The target is a HEPN domain-containing protein, and the binder is a nanobody. The site is a largely helical surface where leucines and isoleucines lie among lysines and glutamates.

Target sequence: MVNNNLREGLRWVDQAEADLKTAKDCLKDGNFYASAFFSQQCAEKALKAFLFFKGFRALITHSVLELLEKSSELEAVFNKFIDCGKELDRHYIGSRYPNFYPSGAPYQYYTREVAEKCINCAELILIESKKLMKG

Starting nanobody: QVQLQESGGGLVQAGGSLRLSCAASGSSLSDLVMDWDRQAPGKQRELVATILTLGSTDYADSVKGRFTISRDNAKNTVYLQMNSLKPEDTAVYYCNAFDVFKTADGAEYWGQGTQVTVSS

This is the structural model for those sequences.
């Protein structure tokens, strides 16, 4: 019944976990912009994993907020992460492209505090997605 | 396999303090999200406090300002400092660990619990 959906969801969890580890390694190395980016990647994949597990298809958005809103229709607990989605979405583009800023390069706009906040957000979303995929 | 052992519970007067400890073995706290949960008789288990892998903390509204979760990675131990205790804090307190980096199977671990009783 759910084995194909669960199998696909677990592939996305596996990559989300790898992205979270990458985000934490970047934090240790002082690469705060990359840490924020990979935190967004972790959260995006974690929510896609949950939605694939629930039988959704064609999840083409990169927006953590949109994925959270969709996920909360199925499990209200995801509503508590809406502010996390807003934070992480800023970093999908903002961590990589200079034209997002009036001057300088994206990496100059990132701090340890921002990176830590992003990791915490991603960790919370990943944990909840994994818990709800087990039952 | 992660094993969790709680200690520090007991009987205390209202307004008093206790410190609970949760010693972990089988994995490093740096990979674990650690929770304290509690369950009073006839009530559902509720989350009391969380400490994330980077040390960020969060609390249930009912305990904010009174309880503090912390950890000592060298001792592989998480603490719950409970101040200004109230009779409604009476419950069995459970330590919980979630391994963030394991695949879905076998990621969550629970201790046996420790009783906290607050007399009025």

The direction of every change in binding, like every structure here, comes from computation and has not been checked by experiment. Residues are numbered sequentially along each chain, not by an antibody scheme.

The nanobody starts out touching the target mainly through two binding loops, CDR2 (Leu52, Thr53, Leu54) and CDR3 (Phe98, Val100, Phe101, Lys102). All edits are to the nanobody. Each mutant is built from, and compared with, the best design so far, called the reference.

## Mutant 1: position 54

Q: What does Leu54→Met do in CDR2?

A: The modelled interaction gets far weaker. Leucine rests against target Leu27, Glu116 and Ile119, while methionine yields no reliable placement. Being hydrophobic is apparently not enough here.

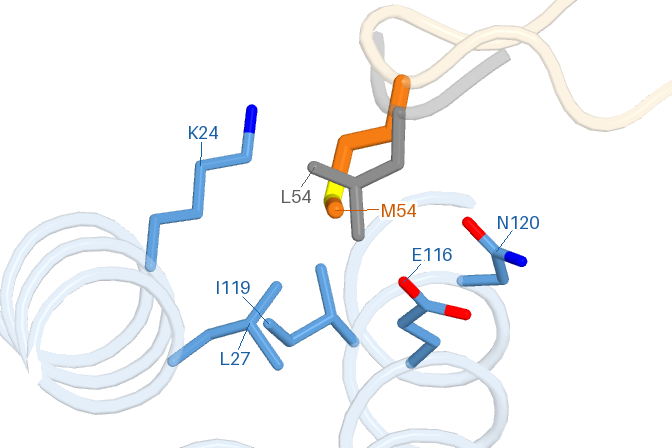
Leu54→Met by target Leu27 and Ile119, with the old side chain gray, the new orange and target residues blue. Here and below, any dashes link polar atoms that lie close in one sampled model; the description keeps to bonds found in a majority of the models.

## Mutant 2: positions 100 and 101

Q: How about Val100→Leu with Phe101→Tyr in CDR3?

A: The modelled interaction is about unchanged. Leu100 adds contact with target Leu20 and Ile127, while Tyr101 trades target Leu20 and Lys24 for Glu17. Neither edit is kept.

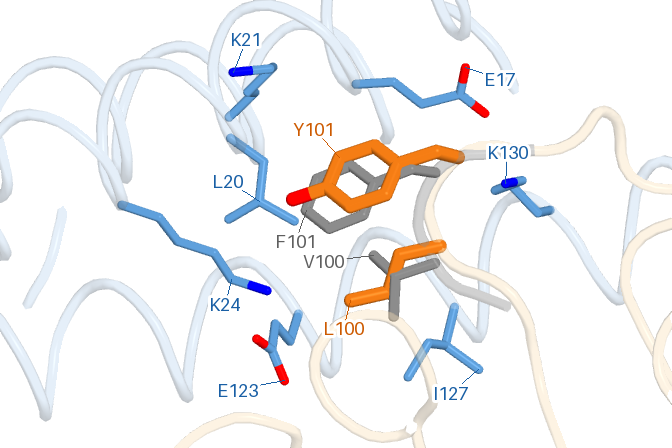
Val100→Leu and Phe101→Tyr by target Glu17, Leu20 and Ile127.

## Mutant 3: positions 53 and 54

Q: What follows from Thr53→Asn and Leu54→Ser?

A: This mutant is far less likely to bind, by the model. Thr53 hydrogen-bonds to target Lys24 and Glu123, and small, polar serine probably cannot replace leucine's packing. Either edit could explain why no convincing complex forms.

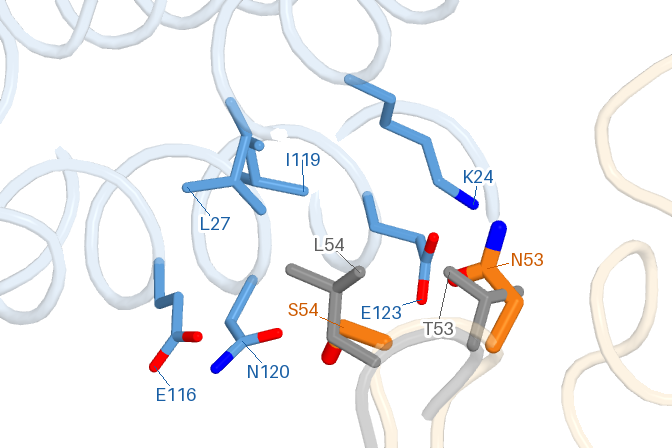
Thr53→Asn and Leu54→Ser overlaid on the reference pose, near target Lys24, Leu27 and Glu123.

## Mutant 4: positions 104 and 105

Q: What happens with Ala104→Glu and Asp105→Trp in CDR3?

A: The modelled interaction gets weaker, although Trp105 now leans on target Lys134. Alanine grazes target Leu10 and Lys130, whereas glutamate finds no lasting partner. These contacts do not clearly explain the loss.

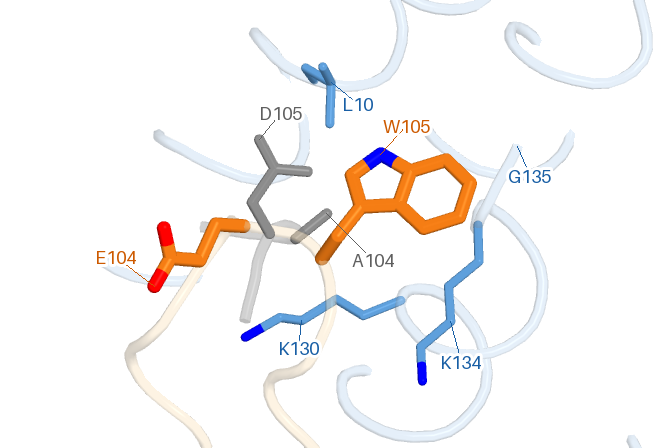
Ala104→Glu and Asp105→Trp by target Leu10, Lys130 and Lys134.

## Mutant 5: positions 52, 56 and 108

Q: How do Leu52→Ser and Ser56→Lys in CDR2 fare alongside Glu108→Leu in CDR3?

A: Binding is far less likely, by the model, and the placement becomes uncertain. Ser56 and Glu108 only brush the target, so losing Leu52's packing against target Asn120 and Leu124 is a plausible cause, though not an isolated one.

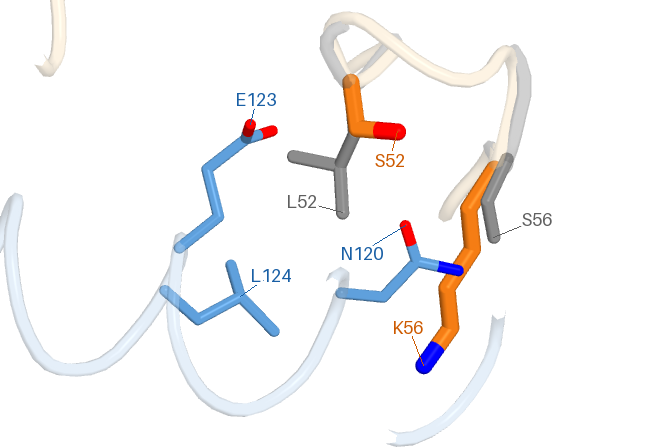
Leu52→Ser and Ser56→Lys overlaid on the reference pose, near target Asn120 and Leu124.

## Mutant 6: position 54

Q: And Leu54→Val?

A: The modelled interaction gets far weaker, with no dependable fit. Valine may be too short to reach target Leu27 and Ile119. Together with the methionine result, this suggests that leucine's particular shape matters.

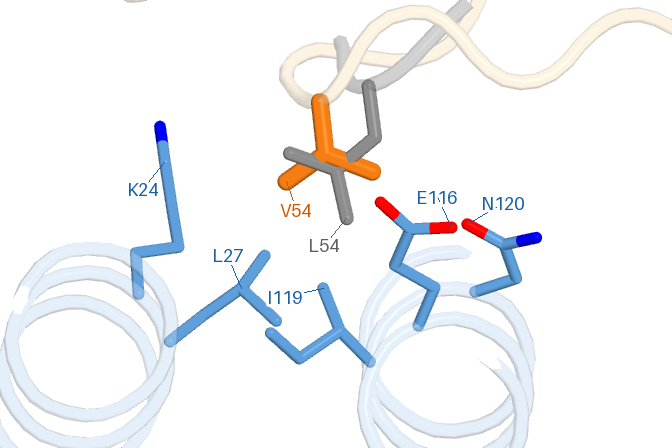
Leu54→Val by target Leu27, Glu116 and Ile119.

## Mutant 7: position 100

Q: What does Val100→Asn do?

A: It makes the nanobody far less likely to bind, by the model. Valine lies against target Glu123, while asparagine gives no settled complex. A polar amide may be costly to bury near target Leu20 and Ile127.

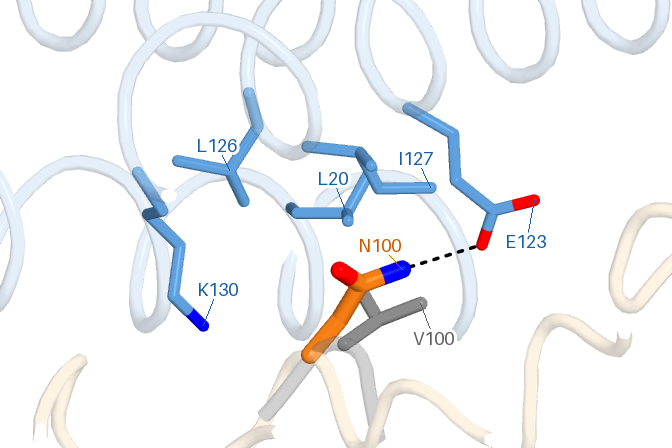
Val100→Asn by target Leu20, Glu123 and Ile127.

## Mutant 8: positions 52 and 101

Q: What about Leu52→Trp with Phe101→Asp?

A: The modelled interaction gets far weaker, leaving no trustworthy pose. Tryptophan may crowd target Asn120 and Leu124, and aspartate removes a ring that covers target Leu20, Lys21 and Lys24. The effects cannot be separated.

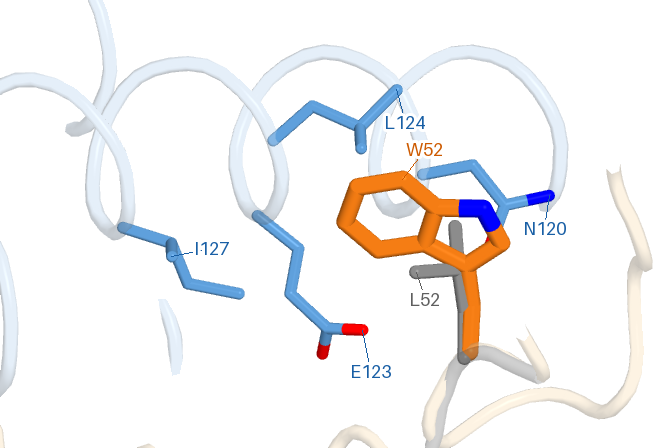
Leu52→Trp overlaid on the reference pose, near target Asn120 and Leu124.

## Mutant 9: positions 100 and 101

Q: How do Val100→Pro and Phe101→Trp fare?

A: By the model, the mutant is far less likely to bind and has no clear placement. Proline could disturb the backbone hydrogen bond from position 100 to target Lys130, or tryptophan could be too bulky.

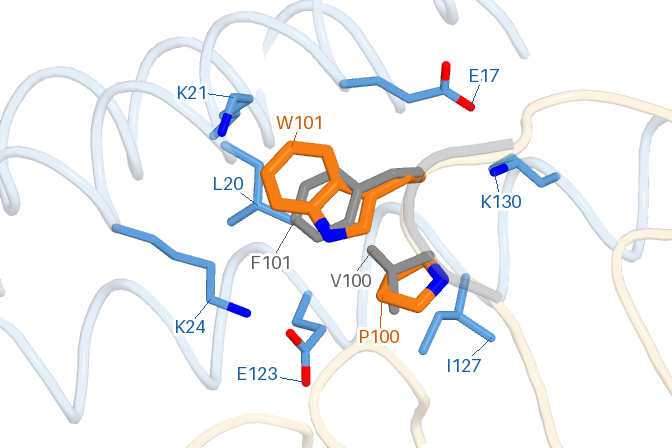
Val100→Pro and Phe101→Trp overlaid on the reference pose, near target Leu20, Lys21 and Lys130.

## Mutant 10: positions 56, 100 and 107

Q: What comes of Ser56→Ala, Val100→Leu and Ala107→Phe?

A: The modelled interaction gets stronger, and all three edits enter the reference. Leu100 keeps contact with target Glu123 and reaches Leu20, Leu126 and Ile127, though its backbone bond to target Lys130 drops out. In CDR3, Phe107 takes over from Phe98 against that lysine, while Ala56 stays marginal. Extra hydrophobic burial probably helps, but no single edit can take the credit.

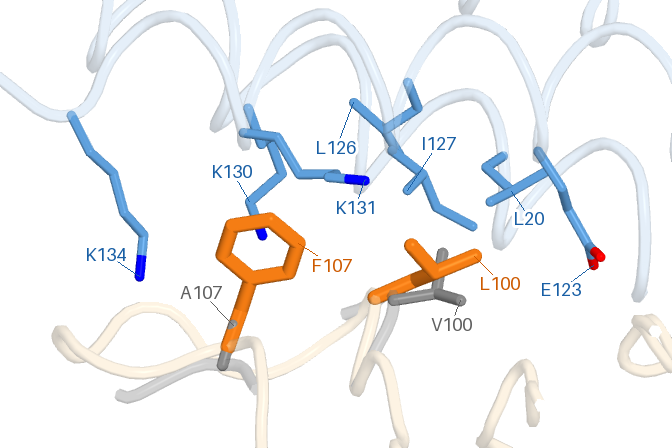
Val100→Leu and Ala107→Phe by target Leu20, Ile127 and Lys130.

## Mutant 11: position 53

Q: What does Thr53→Leu do?

A: Binding becomes less likely, by the model. The backbone still bonds to target Glu123, but leucine lacks the hydroxyl that bonds to target Lys24 and Glu123. New links from nanobody Ser30 and Asp31 to that lysine apparently do not compensate.

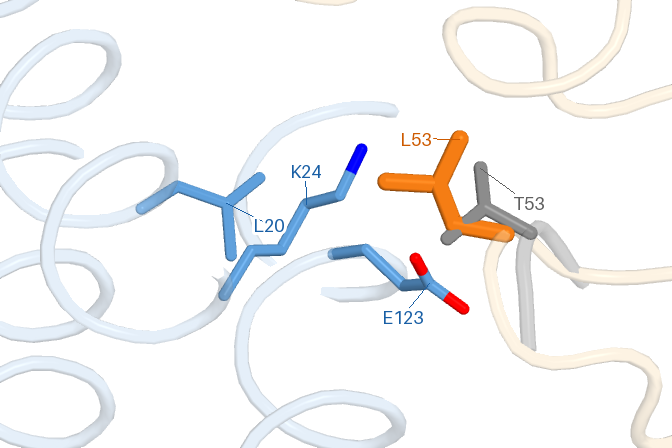
Thr53→Leu by target Lys24 and Glu123.

## Mutant 12: positions 52 and 107

Q: How about Leu52→Trp with Phe107→Thr?

A: The modelled interaction gets far weaker, with no credible complex. Both Trp52 mutants fare this way, hinting at limited room, but this one also gives up the ring against target Lys130.

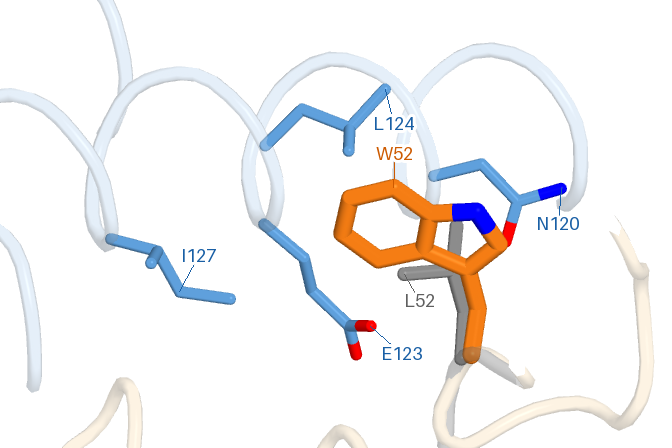
Leu52→Trp overlaid on the reference pose, near target Asn120, Glu123 and Leu124.

## Mutant 13: positions 54, 98 and 107

Q: What happens with Leu54→Lys, Phe98→Leu and Phe107→Ile?

A: The nanobody is far less likely to bind, by the model, and cannot be placed reliably. It loses rings that touch target Ile127, Lys130 and Lys131, although a charge at the sensitive position 54 might be explanation enough.

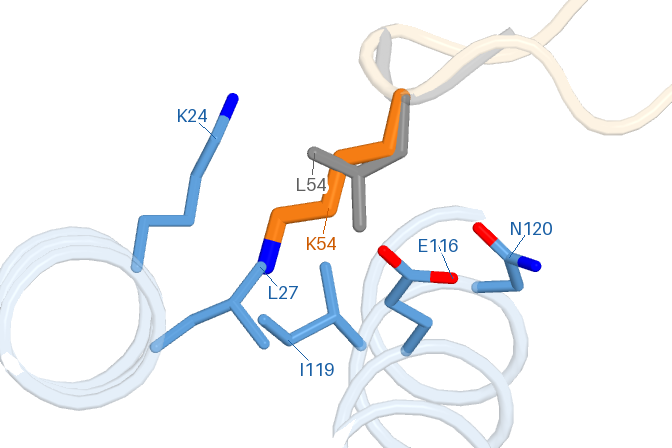
Leu54→Lys overlaid on the reference pose, near target Leu27, Glu116 and Ile119.

## Mutant 14: positions 100, 101 and 106

Q: What do Leu100→Tyr, Phe101→Trp and Gly106→Trp do to CDR3?

A: The modelled interaction gets far weaker, and no firm pose emerges. Larger rings may overfill the space around target Leu20, and replacing glycine may restrict the loop.

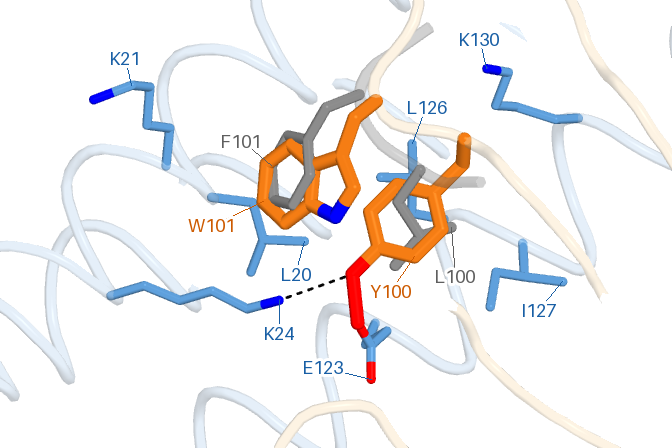
Leu100→Tyr and Phe101→Trp by target Leu20, Lys21 and Ile127.

## Mutant 15: positions 98 and 104

Q: How do Phe98→Lys and Ala104→Val fare?

A: This mutant is more likely to bind, by the model, and becomes the reference. Lys98 still touches target Ile127 but lets go of Lys131. Val104 settles against target Leu10 and Lys130, where alanine has no stable contact, and Leu100 recovers the backbone bond to that lysine. Valine's added packing is a plausible reason, but neither edit is tested alone.

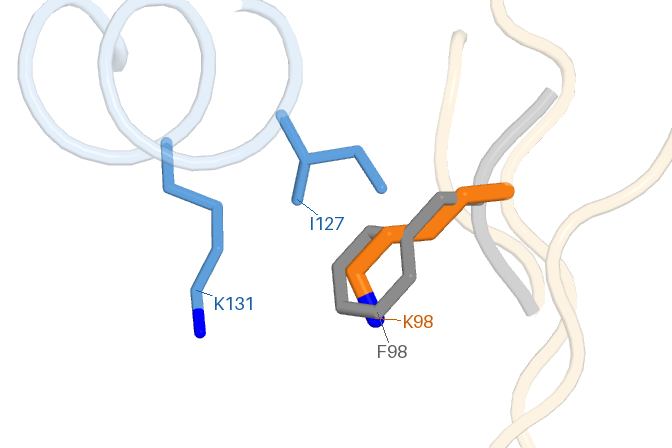
Phe98→Lys by target Ile127 and Lys131.

## Mutant 16: positions 30, 98 and 103

Q: What about Ser30→Leu in CDR1, with Lys98→Leu and Thr103→Tyr in CDR3?

A: The modelled interaction gets far weaker. Leu98 still meets target Ile127, and positions 30 and 103 lose only glancing contacts with target Lys24 and Lys130. That does not account for so large a drop.

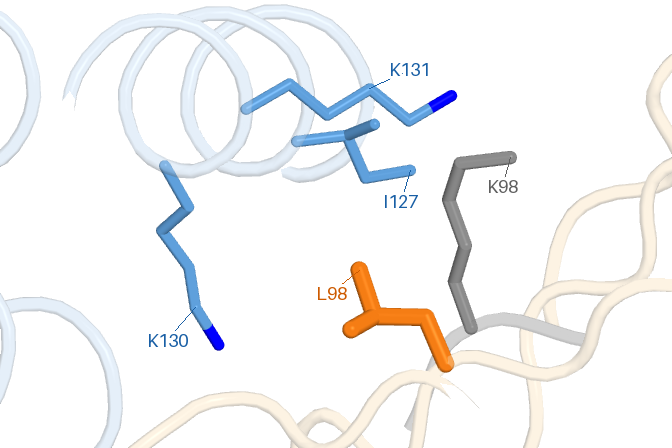
Lys98→Leu by target Ile127, Lys130 and Lys131.

## Mutant 17: position 101

Q: What does Phe101→Tyr do alone?

A: Binding is about as likely as before, by the model, so the reference keeps phenylalanine. Tyrosine holds on to target Glu17 and Lys21 but leaves Leu20. Its hydroxyl seems tolerated without adding anything.

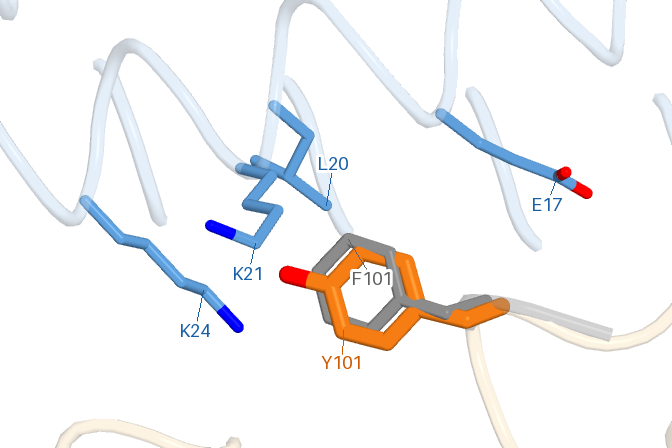
Phe101→Tyr by target Glu17, Leu20 and Lys21.

## Mutant 18: position 99

Q: What does Asp99→His do in CDR3?

A: The modelled interaction gets stronger, and the edit is kept. Aspartate only skims target Lys130, whereas His99 makes a backbone hydrogen bond to it. Nanobody Lys98 and Phe107 pick up target Lys131 and Ile127, respectively, while nanobody Val33 leaves that isoleucine. The benefit may therefore come indirectly, from how the loop sits.

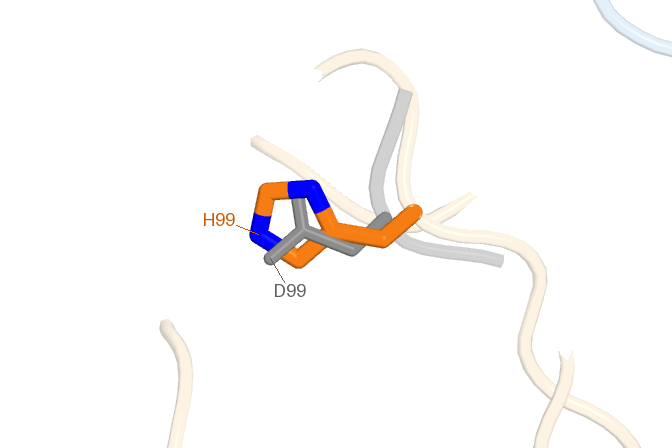
Asp99→His, with no target residue near enough to draw.

## What the target wants

The best design overall is mutant 18, which is far more likely to bind than the start, by the model. It carries Ser56→Ala, Phe98→Lys, Asp99→His, Val100→Leu, Ala104→Val and Ala107→Phe.

Final nanobody: QVQLQESGGGLVQAGGSLRLSCAASGSSLSDLVMDWDRQAPGKQRELVATILTLGATDYADSVKGRFTISRDNAKNTVYLQMNSLKPEDTAVYYCNAKHLFKTVDGFEYWGQGTQVTVSS

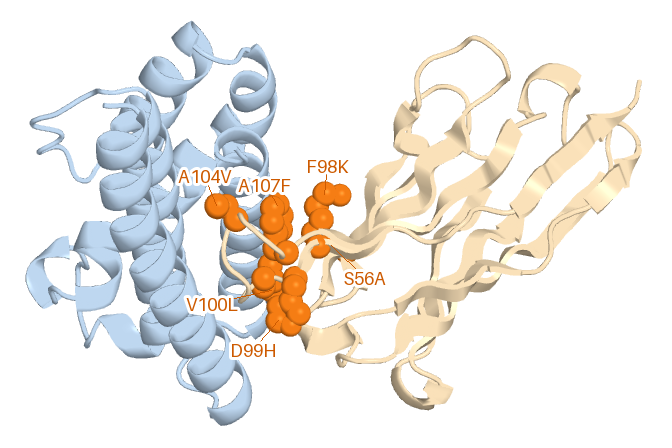
The final complex, with the target pale blue, the nanobody pale orange and side chains that differ from the start as orange spheres.

In CDR2, the predictions favor keeping the original anchors. Leu52 lies against target Asn120 and Leu124, Thr53 offers its hydroxyl to target Lys24 and Glu123, and Leu54 fits against target Leu27, Glu116 and Ile119.

In CDR3, they favor hydrophobic side chains of suitable size: leucine at 100 for target Leu20 and Ile127, phenylalanine or tyrosine at 101 beside target Glu17 and Lys21, valine at 104 for target Leu10, and phenylalanine at 107 along target Ile127 and the nearby lysines, whose long carbon chains offer packing surface. Nanobody Lys98 adds packing of its own. The backbones of positions 99, 100 and 102 hydrogen-bond to target Lys130, and Glu108 forms a salt bridge with target Lys134.

The predictions argue against even conservative replacements of Leu54, removing the hydroxyl at 53, or placing polar asparagine at 100. With less certainty, because these edits come only in combinations, they also disfavor serine or tryptophan at 52, leucine at 98, proline or tyrosine at 100, and aspartate or tryptophan at 101.